# Side-chain changes in a minibinder against phosphopantetheine adenylyltransferase

One phenylalanine distinguishes this site on bacterial phosphopantetheine adenylyltransferase, an enzyme of coenzyme A synthesis. Its backbone pairs with the third strand of a 64-residue minibinder, while its ring meets the binder's helix.

Target sequence: MKVAVYPGSFDPITYGHMDIAKRALKVFDRLIILISINPSKKTMFTPEERVEMVKEALKPCIDKIEVVISNELSVKATKQLGATHLIRGLRAMTDFEYEFQLTHTNRVIEKEIDSVFFMTDNKYSFLSSTTVKEIALFKGELGPFVPDFIEKIIKEKLNY

Starting binder: MTEIERSLKNIREAMDAFKEAYLAKLRGEADDDDGEKVEYISPNATLLRSPGKDKTYALEVRNN

Folding the sequences together gives this model.
């Protein structure tokens, strides 16, 4: 049984994240979505709100996923959860030097955890939670980037 | 070259190869073989392509 951890803020989860999760489940038997919390970072949604949005967004494959909140380093949480692989999603403008350095750092911290990188579908190559939040600041259309239920949640939070 | 420097070089080469595979996919130049493919890029890296129409490209980076 192959289990991987997909860490991120998921603030909110986007079609880009959903695409990576779907691709990961073609390689791994189970996927743990790790909602990382960083107290020094402003988020649009609480960790609990993000858990619920992730579960709903990934409902078609809920049998194969688990959603967990963690304040540990992602590679430490991966080992503690009994997974062997840490997933990173890459986009067209990903900082590959940063990802390279992070991979090395993670290997120093937890030698037994390997990294796996997935790239999104071309249409999500520039999509991030930050992009969604920036468009939302100007009350733009979010439908291309997130499922309808998430768009509604964002619109309510920001009083569109 | 130290063991650390060698490891960093191997990871960089693997990521460069993966980036080139991704760019080829974006340009429509990816091969049209629809079977599962495992390609050993270096001692620390394997490129995996899952079978089927909606192919998945994954790069596994290992600590050998």
């Amino acid at each position: 049984m192959k289990v991987a951890v997909y860490p991120g803020s998921f603030d909110p989860i986007t079609y880009g994240h959903m695409d990576i999760a779907k691709r990961a489940l073609k390689v791994f038997d189970r996927l743990i979505i790790l909602i990382s919390i960083n107290p020094s970072k402003k988020t649009m949604f609480t960790p609990e709100e993000r858990v619920e949005m992730v579960k709903e967004a990934l409902k078609p494959c809920i049998d194969k996923i688990e959603v967990v909140i963690s304040n540990e380093l992602s590679v430490k949480a991966t080992k503690q959860l009994g997974a062997t692989h840490l997933i990173r999603g890459l986009r067209a403008m990903t900082d590959f030097e940063y990802e390279f350095q992070l991979t090395h750092t993670n290997r120093v911290i937890e030698k037994e955890i390997d990294s796996v990188f997935f790239m999104t579908d071309n249409k999500y190559s520039f999509l991030s939670s930050t992009t969604v939040k920036e468009i939302a600041l100007f009350k733009g259309e979010l439908g291309p980037f997130v499922p309808d239920f998430i768009e509604k949640i964002i619109k309510e939070k920001l009083n569109y | 070259m130290t063991e650390i420097e060698r490891s960093l070089k191997n990871i960089r080469e693997a990521m460069d190869a993966f980036k080139e595979a991704y760019l080829a996919k974006l340009r429509g130049e990816a091969d049209d073989d629809d079977g599962e493919k495992v390609e050993y890029i270096s001692p620390n890296a394997t490129l995996l392509r899952s079978p089927g129409k909606d192919k998945t490209y994954a790069l596994e980076v290992r600590n050998n």

That residue is the target's Phe117. Every structure and binding outcome here comes from prediction, not measurement. Each mutation is made in the binder, on the best design so far, and judged against that design.

Mutant 1. Leu59→Lys changes a third-strand residue that lies against target Phe117 and pairs with its backbone. The mutation likely makes a looser binder and is dropped. No reliable complex emerges, but a charged side chain plausibly suits the aromatic ring less well than leucine.

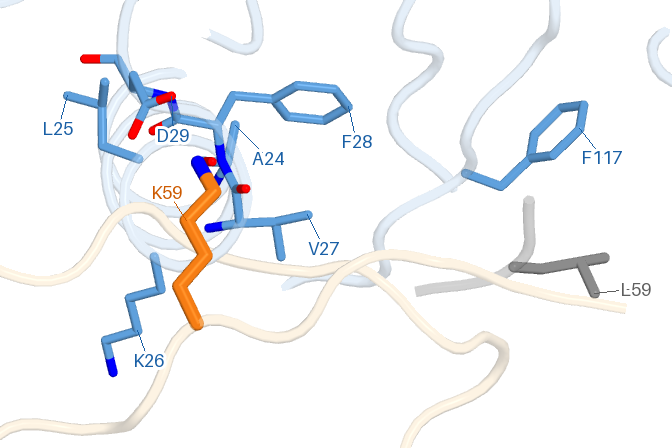
Leu59→Lys overlaid on the earlier pose near target Val27 and Phe117, with the old side chain gray, the new one orange and target residues blue. Here and below, any dashes link polar atoms that lie close in one sampled model; the discussion ignores those that don't recur across predictions.

Mutant 2. Lys25→Tyr replaces a positive charge on the helix that sits near another, target Arg23. With this change, predicted binding stays about the same, so lysine remains. The tyrosine finds no lasting contact, which suggests that relieving this repulsion is worth little by itself.

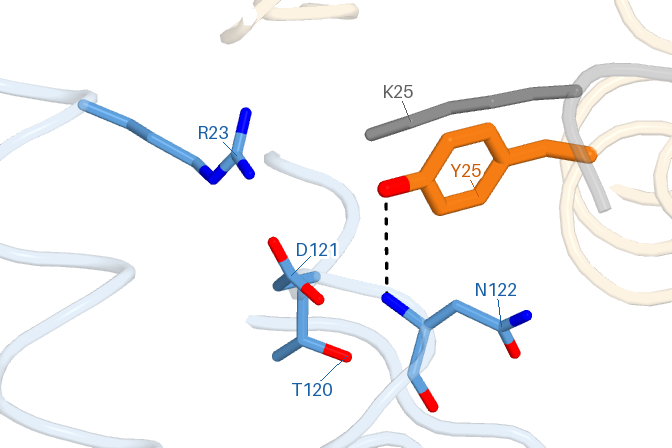
Lys25→Tyr with target Arg23, Thr120, Asp121 and Asn122.

Mutant 3. Phe18→Tyr, Ala58→Ser and Leu59→Val come together. Helix residue Phe18 touches target Leu90, Phe117, Phe118 and Met119, while strand residues Ala58 and Leu59 touch Phe118 and Phe117 respectively. All told, the mutant is predicted to bind more weakly and is set aside. Its placement is uncertain. Added hydroxyls may suit this nonpolar patch poorly, but no single mutation can be blamed.

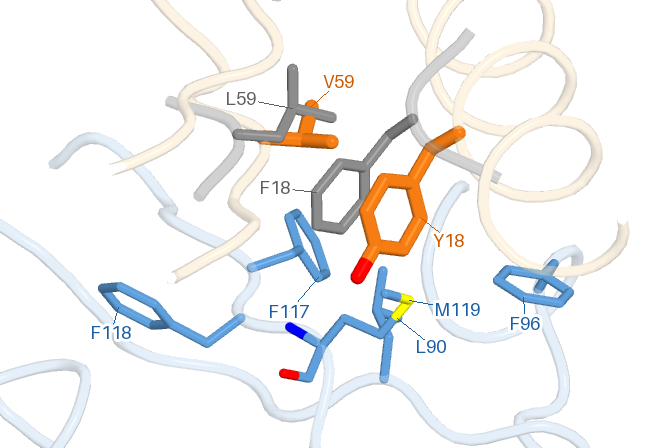
Phe18→Tyr and Leu59→Val with target Leu90, Phe117, Phe118 and Met119.

Mutant 4. Ile4→Glu alters a residue early in the helix that only grazes target His104. The prediction is a tighter binder, which becomes the best design so far. Glu4 forms a salt bridge with target Arg107, the probable source of the gain. Farther along the helix, Tyr22, Lys25 and Leu26 pick up contacts with target Leu90, Asn122 and Ala92 respectively.

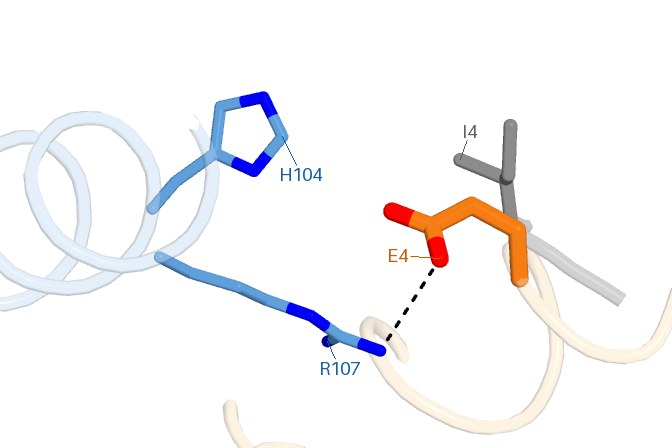
Ile4→Glu with target His104 and Arg107, the old binder overlaid on the new pose.

Mutant 5. Asn63→Ser shortens a tail residue that rests against target Arg107 and Lys111 and hydrogen-bonds with both, as well as with Ile113 and Asp114. If serine is introduced, binding is expected to stay about level, and asparagine is retained. Serine keeps those hydrogen bonds and loses only the packing against Arg107, which may be why little changes.

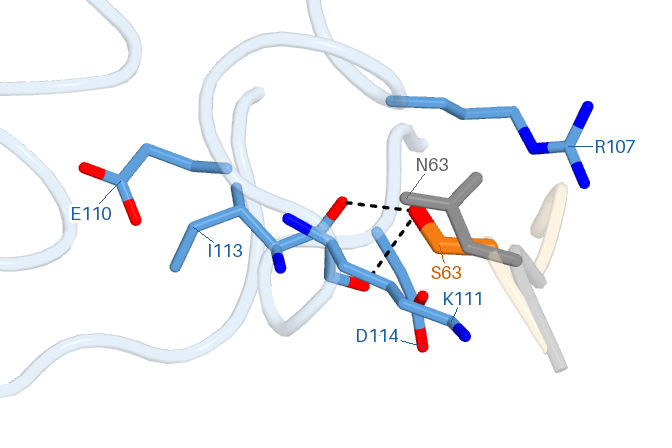
Asn63→Ser with target Arg107, Lys111, Ile113 and Asp114.

Mutant 6. Tyr57→His changes a third-strand residue that pairs with the backbone of target Met119 and also leans against that residue. Overall, the mutant is computed to bind far more weakly and is discarded. It has no dependable pose; perhaps the smaller, more polar ring covers the methionine less well.

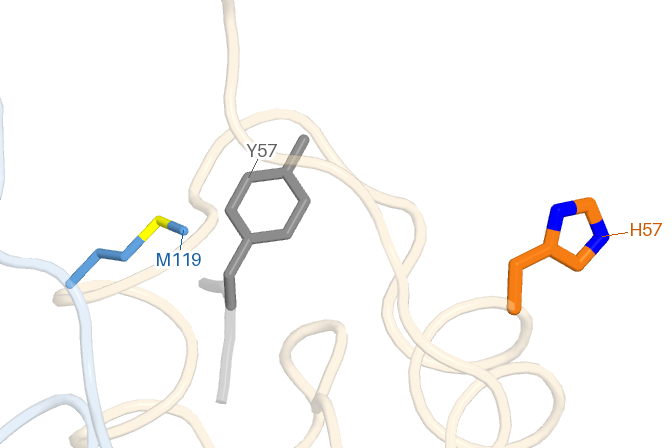
Tyr57→His overlaid on the earlier pose beside target Met119.

Mutant 7. Ile11→Tyr enlarges a helix residue in contact with target Phe100. The predicted result is a much looser binder, so isoleucine stays. The complex cannot be modelled with confidence, though a bulky ring could crowd the space between the binder and target helices.

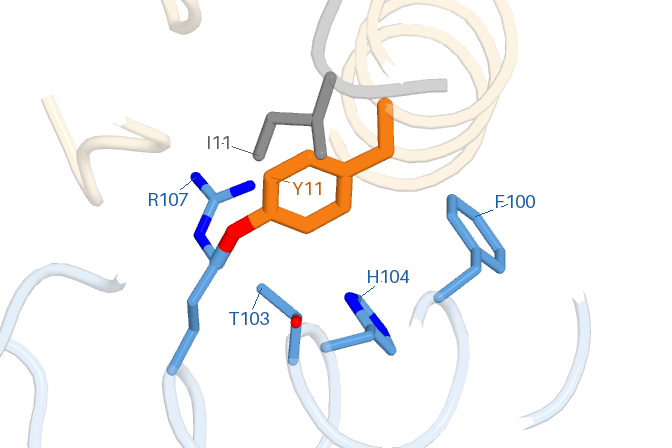
Ile11→Tyr with target Phe100, Thr103, His104 and Arg107.

Mutant 8. Glu60→Ile replaces a third-strand residue that hydrogen-bonds to target His85, touches Val116 and sits near the like-charged Asp114. With isoleucine in place, predicted binding improves, and the mutation is carried forward. Only the Val116 contact remains. Removing the repulsion and offering valine a nonpolar, strand-favoring neighbor apparently outweighs the lost hydrogen bond.

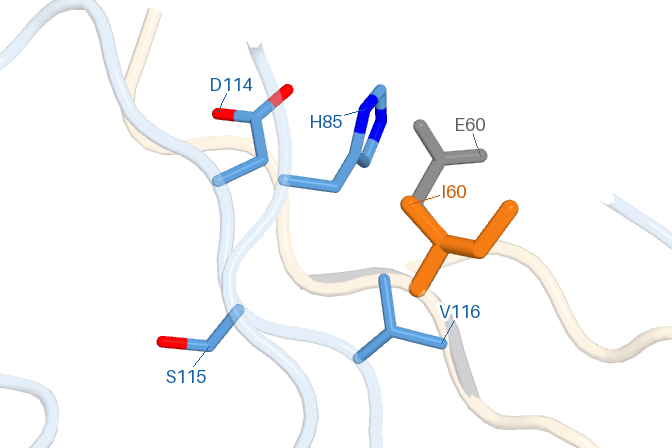
Glu60→Ile with target His85, Asp114, Ser115 and Val116.

Mutant 9. Ser7→Ala, Lys25→Arg and Ser50→Leu are combined. On the helix, Ser7 brushes target Arg107 and Lys25 hydrogen-bonds with Thr120 and Asn122; loop residue Ser50 has no consistent partner. All told, the mutant is predicted to bind more strongly, and all three mutations are kept. Ala7 still only brushes Arg107, Arg25 keeps the hydrogen bonds and reaches target Met119 despite nearing Arg23, and Leu50 settles against target Lys26. Binder Asp54 and Thr56 gain hydrogen bonds to Arg23 and Lys26 respectively, while Tyr57 loses its backbone bond to Met119. The added packing may explain the gain, but the contributions cannot be separated.

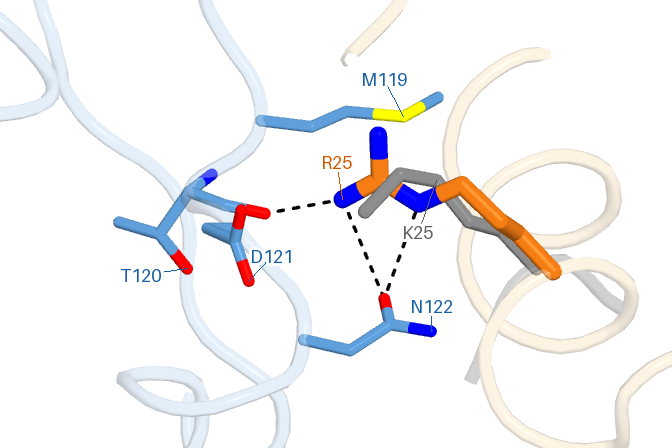
Lys25→Arg with target Met119, Thr120, Asp121 and Asn122.

Mutant 10. Leu8→Thr, Leu59→Val and Asn64→Gln span helix, strand and tail. Leu8 touches target Phe100 and His104, Leu59 touches Phe117, and Asn64 touches Lys111. Together they are predicted to make a far looser binder, and none is kept. Thr8 retains its neighbors and adds a hydrogen bond to His104, and Gln64 still meets Lys111. Val59 keeps its backbone pairing but loses side-chain contact with Phe117. Among other shifts, binder Glu3 gains a salt bridge to Lys111, while Tyr22 lets go of target Leu90 and Thr120. Shortening the leucines may be the cost, though neither change is isolated.

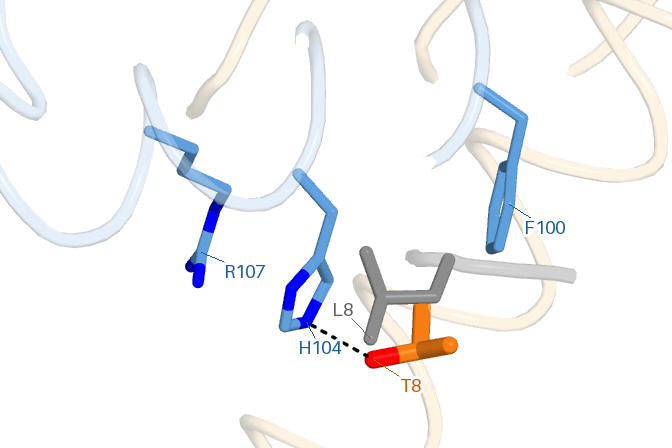
Leu8→Thr with target Phe100, His104 and Arg107.

Mutant 11. Phe18→Val, Val61→His and Asn63→Trp are made together. Phe18 lies against target Leu90, Phe117 and Met119, strand residue Val61 against Ser115 and Phe117, and Asn63 hydrogen-bonds with Arg107 and the following loop. With these introduced, expected binding weakens sharply, and the mutant is dropped. No trustworthy pose is available, so lost aromatic packing and crowding at positions 61 and 63 are only candidate causes.

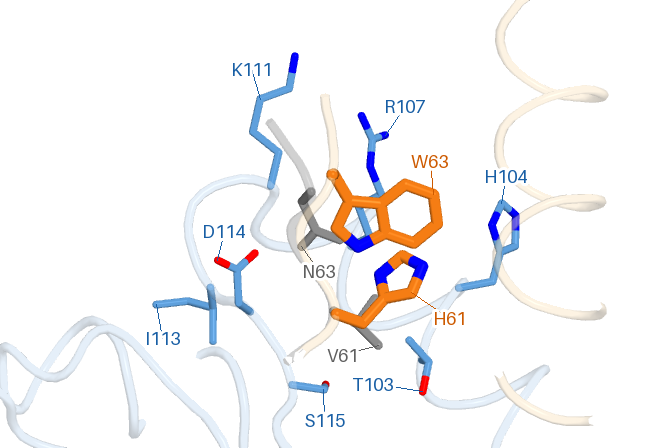
Asn63→Trp and Val61→His with target Thr103, Arg107, Lys111, Asp114 and Ser115.

Mutant 12. Arg12→Glu reverses the charge of a helix residue that forms a salt bridge with target Glu97 and lies along Phe100. On balance, the mutant is predicted to bind more weakly, so arginine stays. Glu12 still touches Phe100 but now faces Glu97 with a like charge, probably turning attraction into repulsion.

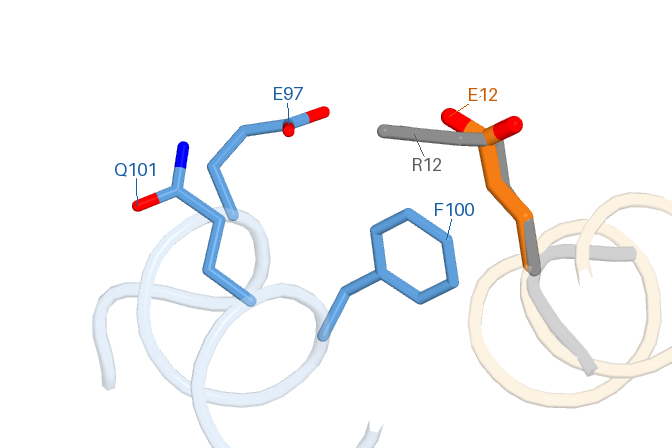
Arg12→Glu with target Glu97, Phe100 and Gln101.

Mutant 13. Phe18→Gln, Ala58→Leu and Ile60→Tyr alter the helix and third strand. Phe18 meets target Leu90, Phe117 and Met119, Ala58 meets Phe118, and Ile60 meets Val116. The combination yields a much looser binder in the prediction and is not adopted. Its pose is unresolved. A polar amide in the hydrophobic cluster, or extra bulk along the strand, could be responsible.

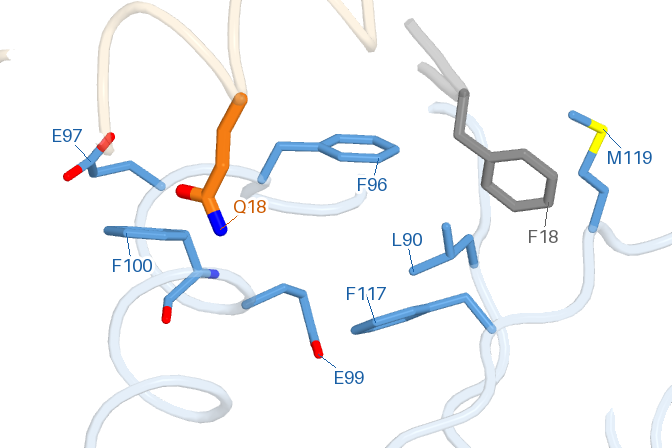
Phe18→Gln overlaid on the earlier pose among target Leu90, Phe96, Phe100, Phe117 and Met119.

Mutant 14. Arg12→Leu puts a nonpolar side chain where arginine meets target Glu97 and Phe100. If leucine is introduced, computed binding falls steeply, and arginine again stays. Leu12 keeps Phe100 but loses the salt bridge. Contacts also shift along the binder helix: Ala7 and Ile11 gain some, while Met15 leaves Phe100 and Tyr22 leaves target Leu90 and Arg91. Charge alone cannot explain why leucine fares worse than glutamate; a long polar side chain may also help seat the helix.

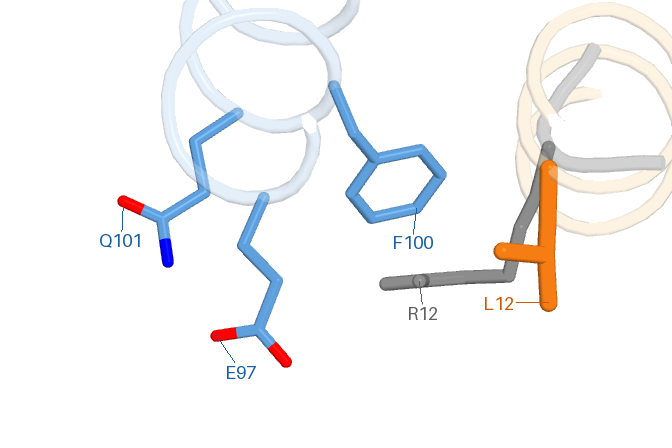
Arg12→Leu with target Glu97, Phe100 and Gln101.

Mutant 15. Leu59→Gln places a neutral amide at the strand position beside target Phe117. All told, the mutant is predicted to bind far more weakly and is rejected. There is no reliable structure to inspect. Since uncharged glutamine suffers as well as lysine, the loss of hydrophobic bulk is a likelier cause than charge.

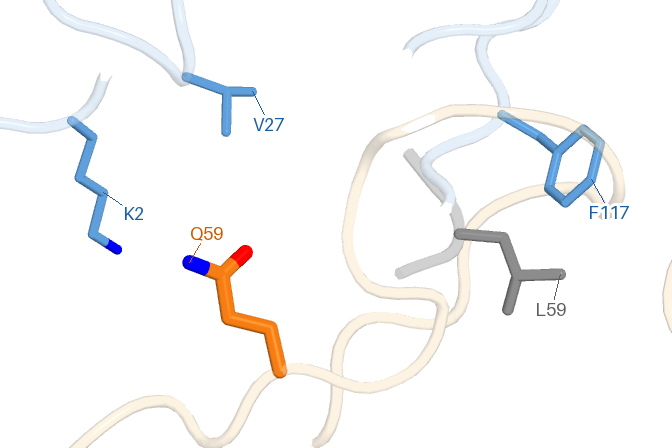
Leu59→Gln overlaid on the earlier pose near target Lys2, Val27 and Phe117.

Mutant 16. Phe18→Tyr, now alone, adds a hydroxyl to the ring lying against target Leu90, Phe117 and Met119. It is predicted to make a far looser binder, so phenylalanine remains. Tyr18 keeps those neighbors and even hydrogen-bonds to the backbones of Phe117 and Met119. However, binder Tyr22 loses target Leu90 and Thr120, and Val61 loses its packing against Ser115. The new bonds probably do not repay burying a hydroxyl and disturbing other contacts.

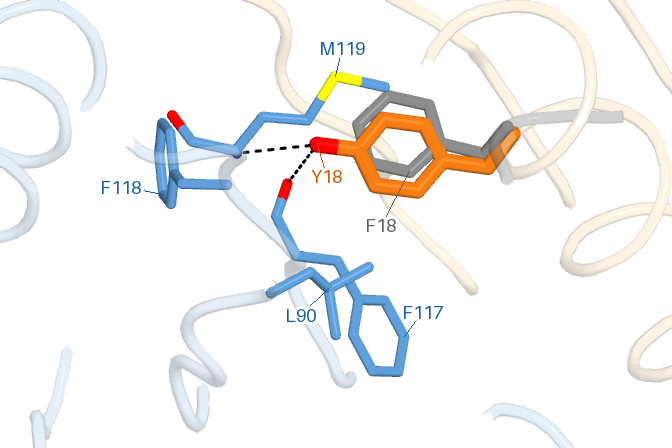
Phe18→Tyr with target Leu90, Phe117, Phe118 and Met119.

Mutant 17. Val61→Leu lengthens a third-strand residue that pairs with the backbone of target Ser115 and touches both it and Phe117. With leucine introduced, predicted binding improves, and the mutation is kept. Leu61 has the same partners, so the contacts do not readily explain the gain. It may fill the space better, and binder Arg25 also no longer sits close to target Arg23.

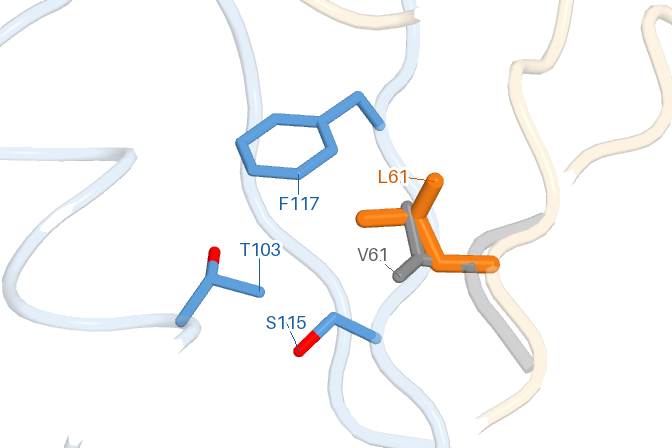
Val61→Leu with target Thr103, Ser115 and Phe117.

The best design overall is mutant 17, which carries Ile4→Glu, Ser7→Ala, Lys25→Arg, Ser50→Leu, Glu60→Ile and Val61→Leu. Its interface is modelled with confidence, and it is predicted to bind far better than the starting binder.

Final sequence: MTEEERALKNIREAMDAFKEAYLARLRGEADDDDGEKVEYISPNATLLRLPGKDKTYALILRNN

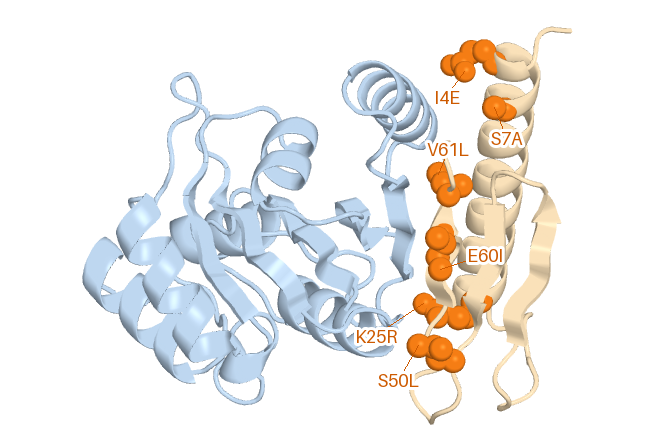
The final complex, with the target pale blue, the binder pale orange and side chains that differ from the start as orange spheres.

The predictions favor a binder that pairs a strand with the target's Ser115 to Met119 and covers the adjoining hydrophobic surface with a helix. On the binder strand, Tyr57, Leu59 and Leu61 supply the backbone pairing, with tyrosine preferred to histidine at 57 and leucine the best tried at 59 and 61. Position 60 does better with isoleucine than with an acid near target Asp114. On the binder helix, Phe18 suits the cluster of target Leu90, Phe117 and Met119, supported by Tyr22, while aliphatic Leu8 and Ile11 cover target Phe100. Charges are favored where they meet their opposites: binder Glu4 with Arg107, and binder Arg12 with Glu97. In the tail, asparagine or serine serves at 63.

The same predictions argue against polar side chains at 59, tyrosine at 11 or 18, and giving up arginine at 12. They also caution against accepting a new hydrogen bond at the expense of the surrounding hydrophobic packing.